The target was S015, a protein from Gammaproteobacteria, or possibly one domain of it.

Target sequence: MLGQNQTEIHQFDVCGRVYYRGVNYTEKEGELAVETVEATSHDEAEALFKSLQDEYARECNRTVERIDITFTIDLTIAESDNDEPYLVM

Starting minibinder: MSRFERRLRVRKLARLVLRLRRGARRDPGKAFARLGDGTPMTVDEFLEKGRRRYLTEREIREIDEEIARQ

Structure prediction before any mutation:
Amino acid sequence: MLGQNQTEIHQFDVCGRVYYRGVNYTEKEGELAVETVEATSHDEAEALFKSLQDEYARECNRTVERIDITFTIDLTIAESDNDEPYLVM
Amino acid sequence: MSRFERRLRVRKLARLVLRLRRGARRDPGKAFARLGDGTPMTVDEFLEKGRRRYLTEREIREIDEEIARQ
Repeated sequence: MLGQNQTEIHQFDVCGRVYYRGVNYTEKEGELAVETVEATSHDEAEALFKSLQDEYARECNRTVERIDITFTIDLTIAESDNDEPYLVM
Repeated sequence: MSRFERRLRVRKLARLVLRLRRGARRDPGKAFARLGDGTPMTVDEFLEKGRRRYLTEREIREIDEEIARQ
């Protein structure tokens, strides 16, 4: 088993703007969305986020026209020093 | 999107901001976020760039108000 290369799964928060077909966005921004996903990279996390937005849109009889990713956060790295529920109090 | 769904997203983002602030205080030299253009960022850069570049003033106000409720 020499030379195996494994990538650890991390939690990511991905935030983006979702633009739906048939909606007028001249006076407003796309819908803000944020999802927590498990992935091995920022790129994979963003791809999973986009797939989720497509799925959610179909459930509401809408079509995603465009998604603009605003930011992607590796929560596993960011939270290595945090115990969020007890520290926020 | 309903008012209920929007409020849940604001709460999630407020908690994210609080998490990032705590992480940055413990390890301020590490960038653990990436902007949509691929640029890595620190918490200060996220708060400056993400808030003003990617969020509306109303959204920033809503998130800041939610943080204050903590």

All structures and changes in binding described here were computed, and none was checked by experiment.

We begin with p.Phe4Ala, a replacement predicted to spare affinity for the target. Position 4, in the binder's first helix, made no lasting target contact with either side chain, so the aromatic ring was probably contributing little. The starting design remained the current lead.

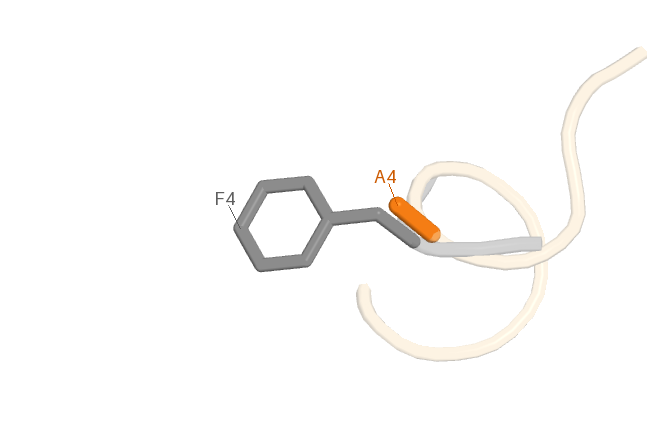
The site of p.Phe4Ala, old side chain in gray and new in orange; target residues, blue in the close-ups, are too distant to appear here. Here and below, any dashes link polar atoms that lie close in one sampled model; the text counts only contacts that most of the models share.

The p.Arg26Lys variant showed essentially unchanged binding in the prediction. Arg26, at the end of the binder's first helix, had lain against target Asp81 and Asn82 and hydrogen-bonded to the Asp81 backbone. Lysine formed a salt bridge with Asp81 instead, apparently an even trade, and was not kept.

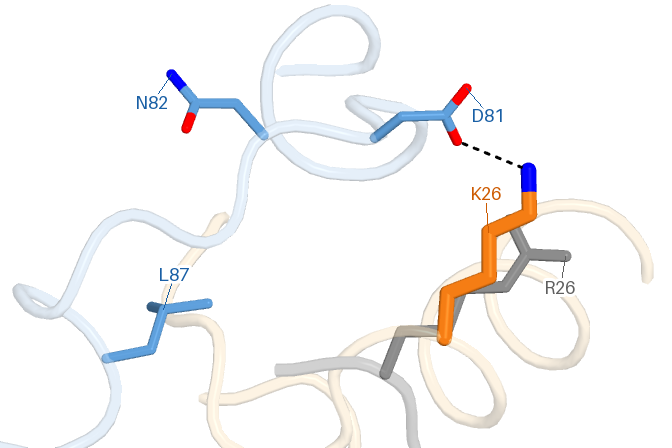
The p.Arg26Lys replacement beside target Asp81, Asn82 and Leu87.

With p.Val10Arg introduced, the computed affinity held steady. Neither valine nor the long, charged arginine engaged the target consistently from this spot in the first helix, and the current lead stayed the same.

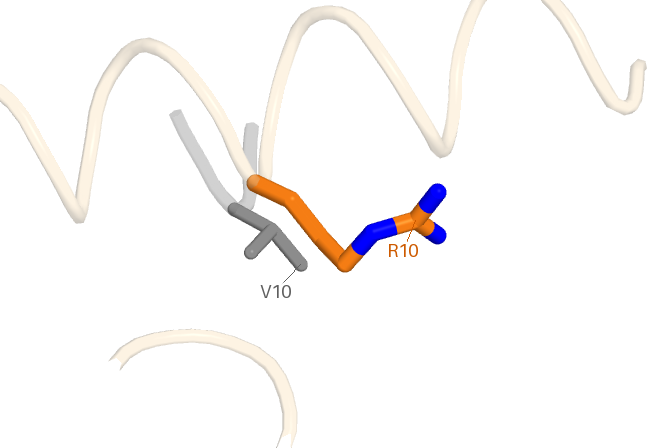
The p.Val10Arg replacement, with no target residue near enough to draw.

Applying p.Arg19Gln + p.Arg22Met made predicted binding go down, and the pair was dropped. In the binder's first helix, Arg19 had formed a salt bridge with target Glu79, while Arg22 had no regular partner. Losing that charge pair is a plausible cause, but the variant could not be placed reliably on the target, and the replacements were not tested separately.

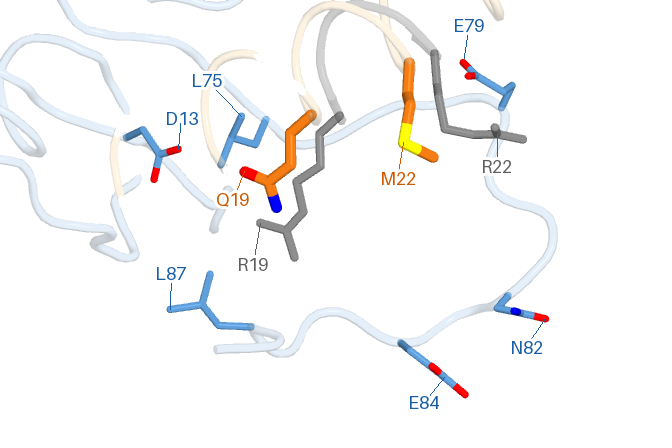
The p.Arg19Gln + p.Arg22Met pair, with target residues including Asp13, Leu75 and Glu79.

When p.Leu55Val was applied, the modelled hold on the target weakened. Leu55, in the loop after the binder's second helix, had rested against target Leu32. The shorter valine may have fallen short of that hydrophobic surface, although the new complex was too uncertain to tell. Leucine stayed.

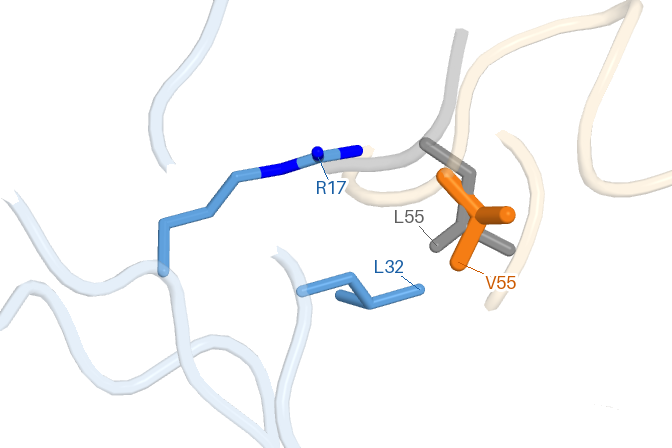
The p.Leu55Val replacement near target Arg17 and Leu32.

The p.Leu16Lys + p.Ala33Ser pair severely compromised predicted affinity and was set aside. Binder Leu16, in the first helix, had contacted target Asp13, Phe71 and Ile73, and Ala33, in the first strand, had also met Ile73. No dependable structure emerged, but putting polar groups against a largely hydrophobic patch would be expected to carry a cost.

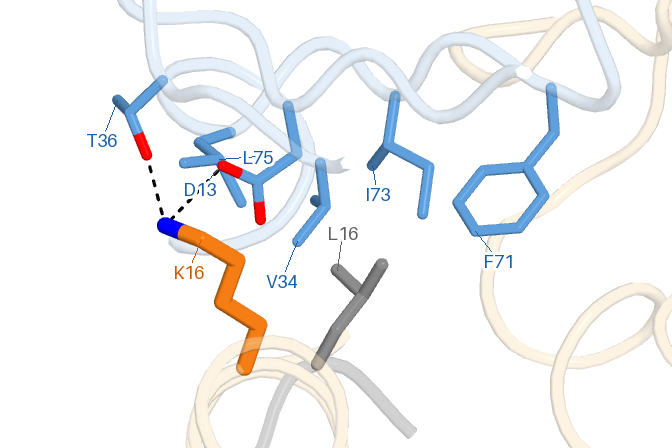
The p.Leu16Lys replacement among target residues including Asp13, Phe71 and Ile73.

The p.Leu55Trp variant showed greatly improved predicted binding. Where leucine had met target Leu32, tryptophan reached target Phe71. Binder Tyr54 also gained contact with Phe71, and binder Glu59 with Leu32. The broad indole ring probably covered this hydrophobic surface more fully, which would fit the loss with the smaller valine. This variant became the current lead.

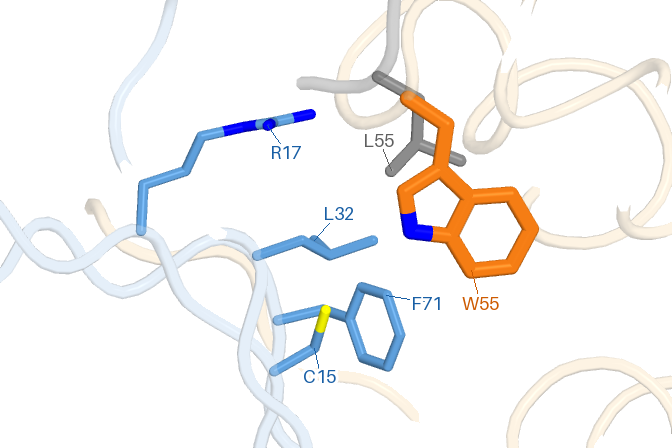
The p.Leu55Trp replacement with target Cys15, Arg17, Leu32 and Phe71.

With p.Arg34Ser + p.Thr56Asp introduced into that lead, computed affinity fell sharply. From the binder's first strand, Arg34 had leaned on target His42, formed salt bridges with Asp43 and Glu46, and paired its backbone with Thr72. Serine kept none of this. Binder loop position 56 only grazed target Arg17 before and after, making the arginine the likelier loss. Neither replacement was retained.

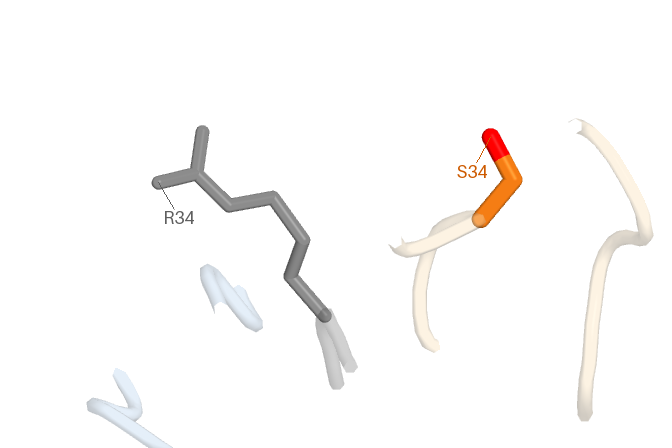
The p.Arg34Ser replacement, with the old binder overlaid on the new pose and no target residue within drawing range.

Applying p.Ser2Arg + p.Trp55Phe sent predicted binding down, so the current lead stood. Binder position 2 had no stable contact either way. Phe55 touched target Cys15, Leu32 and Phe71, but the binder's first helix lost packing against target Asp13, Leu32 and Leu75. The smaller ring may have seated the binder less well, though its effect was not isolated.

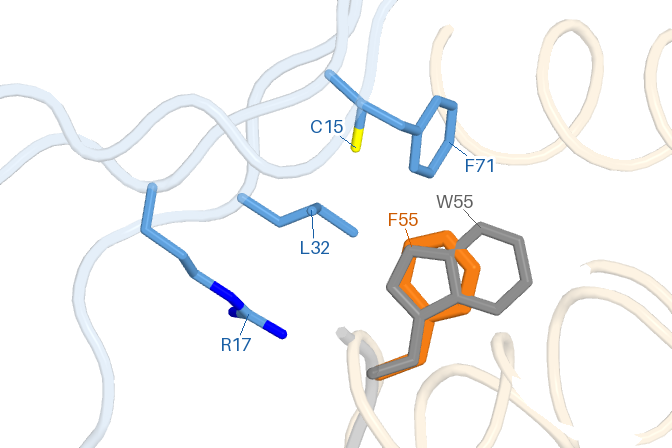
The p.Trp55Phe replacement with target Cys15, Arg17, Leu32 and Phe71.

The p.Asp27Lys + p.Ala33Leu pair strongly boosted predicted affinity. Asp27, in a binder loop, had lacked a steady partner, whereas lysine hydrogen-bonded to target Ser80 and to the backbones of Ile77, Ser80 and Asn82. Binder Leu33 kept alanine's contact with target Ile73 and added Phe71. A positive charge beside an acidic loop and a fuller hydrophobic fit could both have helped, so neither gets sole credit. Both joined Trp55 in the current lead.

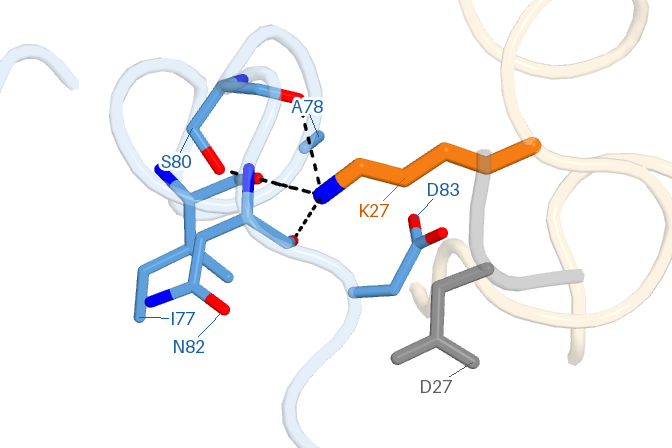
The p.Asp27Lys replacement with target Ile77, Ala78, Ser80, Asn82 and Asp83.

The p.Lys27His + p.Glu59Asn variant showed much reduced modelled binding and was discarded. Histidine bonded to the backbone of target Ser80 and touched Asp81, but lost lysine's other hydrogen bonds. In the binder's third helix, Asn59 offered a hydrogen bond to target Arg17 where glutamate had made a salt bridge. Reduced reach and charge at either site could be responsible.

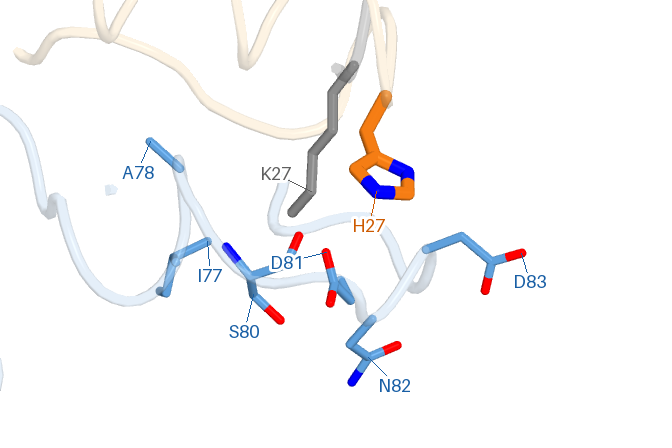
The p.Lys27His replacement with target residues including Ile77, Ser80, Asp81 and Asn82.

With p.Leu35Ser introduced, predicted affinity fell steeply, and the current lead was kept. Both side chains, in the binder's first strand, merely brushed target Thr70 and Phe71, so direct contacts do not explain the drop. Leucine may instead support the binder's own fold.

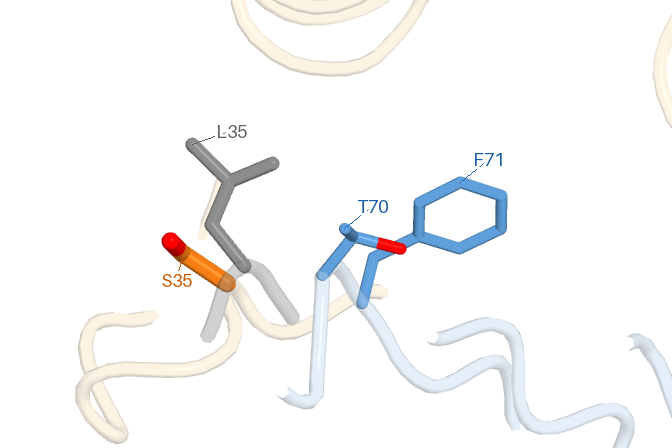
The p.Leu35Ser replacement near target Thr70 and Phe71.

Once p.Arg34Phe was applied, computed binding went far down. Phenylalanine settled against target Leu87, giving up arginine's contacts with His42, Asp43, Glu46 and Thr72, and neighbouring binder Leu33 came away from target Phe71 and Ile73. Bulk apparently could not substitute for positive charge, and arginine stayed.

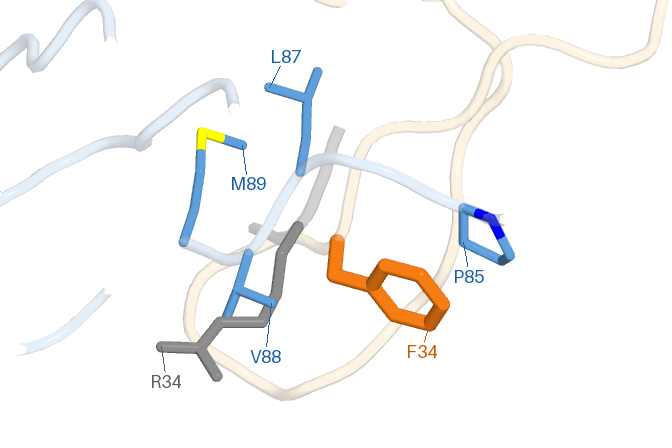
The p.Arg34Phe replacement near target Pro85, Leu87, Val88 and Met89, with the old binder overlaid on the new pose.

When p.Pro40Val was applied, the predicted interaction weakened greatly. Proline, in the binder's second strand, had no persistent target contact, and valine only skimmed target Leu87. Yet binder Leu33 lost target Ile73, and binder Arg34 lost target His42, suggesting that proline's rigidity helped position the first strand. Proline was retained.

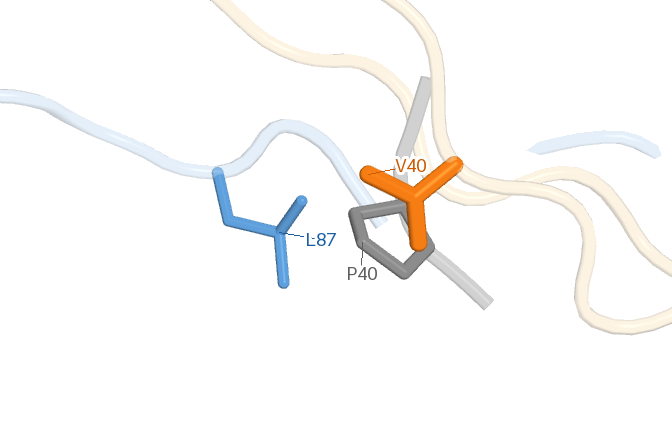
The p.Pro40Val replacement near target Leu87, with the old binder superimposed on the new pose.

The p.Arg34Ser replacement, this time alone, badly compromised computed affinity and was not adopted. Serine made only glancing contact with target Phe71, Thr72 and Met89, and the salt bridges to Asp43 and Glu46 were gone. This supports the inference that those acids call for a long, positive side chain.

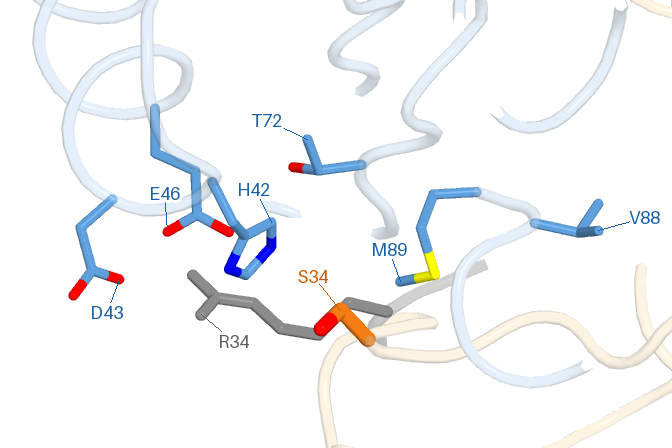
The p.Arg34Ser replacement with target residues including His42, Asp43, Glu46 and Thr72.

The p.Leu35Glu variant showed heavily reduced predicted binding and was also left behind. Like leucine, glutamate scarcely reached target Thr70 and Phe71. As with serine here, binder Arg19 lost target Leu75 and binder Trp55 lost target Cys15, hinting that a hydrophobic residue at 35 steadies the interface indirectly.

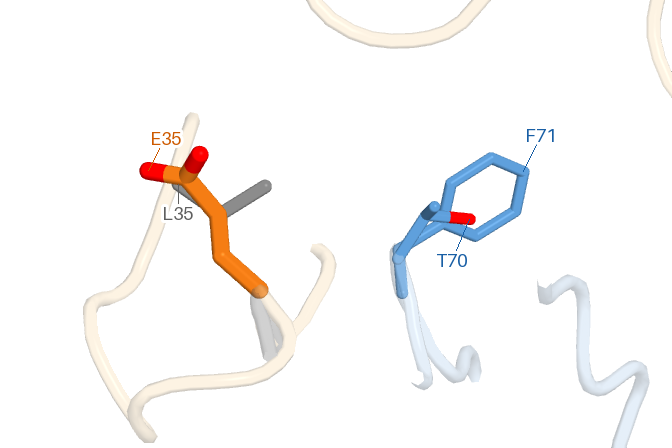
The p.Leu35Glu replacement near target Thr70 and Phe71.

With p.Glu5Asp + p.Leu20Ile introduced in the first helix, modelled affinity fell a long way. Binder position 5 lost a faint contact with target Cys60, while Ile20 sat more firmly against target Ile73 than leucine had. The contacts offer no clear explanation, and the current lead stood.

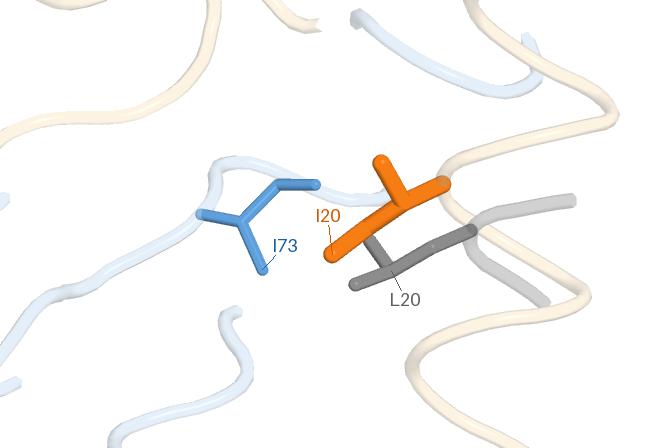
The p.Leu20Ile replacement beside target Ile73.

Applying p.Lys30Phe + p.Phe32Tyr drove predicted binding sharply down, and neither was kept. Binder loop residue 30 went from grazing target Tyr86 to lying against Asp83, Glu84 and Pro85, while binder strand residue 32 stayed on Tyr86. Trading a positive charge for a hydrophobic ring beside acidic residues may have hurt, though the tyrosine cannot be ruled out.

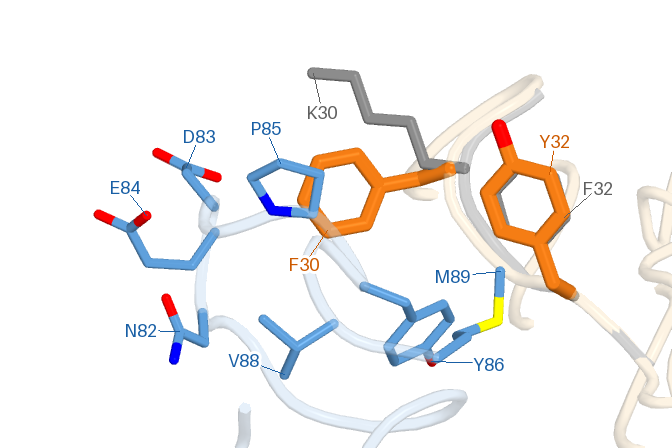
The p.Lys30Phe + p.Phe32Tyr pair, with target residues including Asp83, Glu84, Pro85 and Tyr86.

When p.Leu33Ser + p.Arg34Phe was applied, the computed hold on the target weakened drastically. Binder position 33 lost its packing against target Phe71 and Ile73, and position 34 lost its salt bridges. The binder shifted, and its Gly36 no longer bonded to the backbone of target Thr70. The strand seemed to have lost both its hydrophobic and its charged anchor, and the pair was dropped.

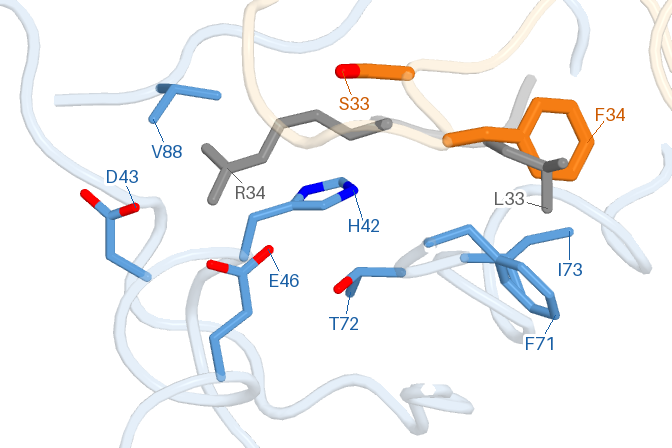
The p.Leu33Ser + p.Arg34Phe pair, with target residues including Asp43, Glu46, Phe71 and Ile73.

That left p.Asp27Lys + p.Ala33Leu + p.Leu55Trp as the best design overall, with a confidently modelled interface and far better predicted binding than the start.

Its sequence: MSRFERRLRVRKLARLVLRLRRGARRKPGKAFLRLGDGTPMTVDEFLEKGRRRYWTEREIREIDEEIARQ

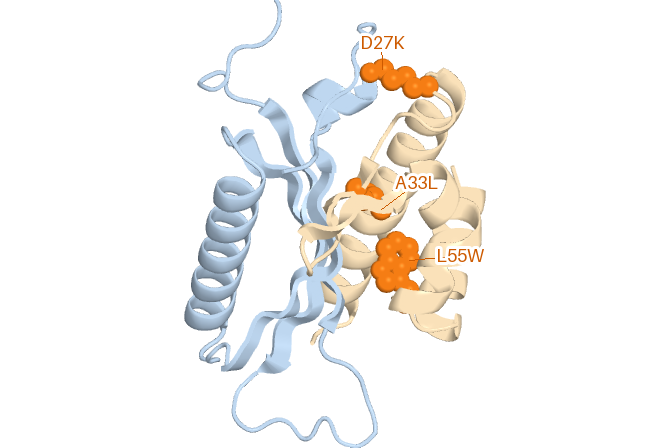
The whole final complex, target in pale blue and binder in pale orange, with side chains that differ from the start as orange spheres.

So what does this target want from a binder? The predictions favored large hydrophobic side chains over the target surface formed by Cys15, Leu32, Phe71 and Ile73. Tryptophan did best among the residues tried at binder position 55, resting on target Cys15 and Leu32 in the final model, while binder Leu16, Leu33 and Phe46 gathered around target Phe71.

Around that patch, they favored long, complementary charged side chains. The clearest case was binder Arg34, facing target Asp43 and Glu46, with the backbones of binder residues 34 and 36 paired to target Thr72 and Thr70. Binder Lys27 at the target's Ser80 loop, Arg19 opposite target Glu79 and Glu59 opposite target Arg17 fitted the same picture, although these, like positions 16 and 33, were changed only in combination.

The predictions argued against removing those charges, shrinking residue 55 or putting polar groups on the hydrophobic patch. They also favored keeping binder Leu35 and Pro40, which made little or no contact with the target and were nonetheless costly to replace.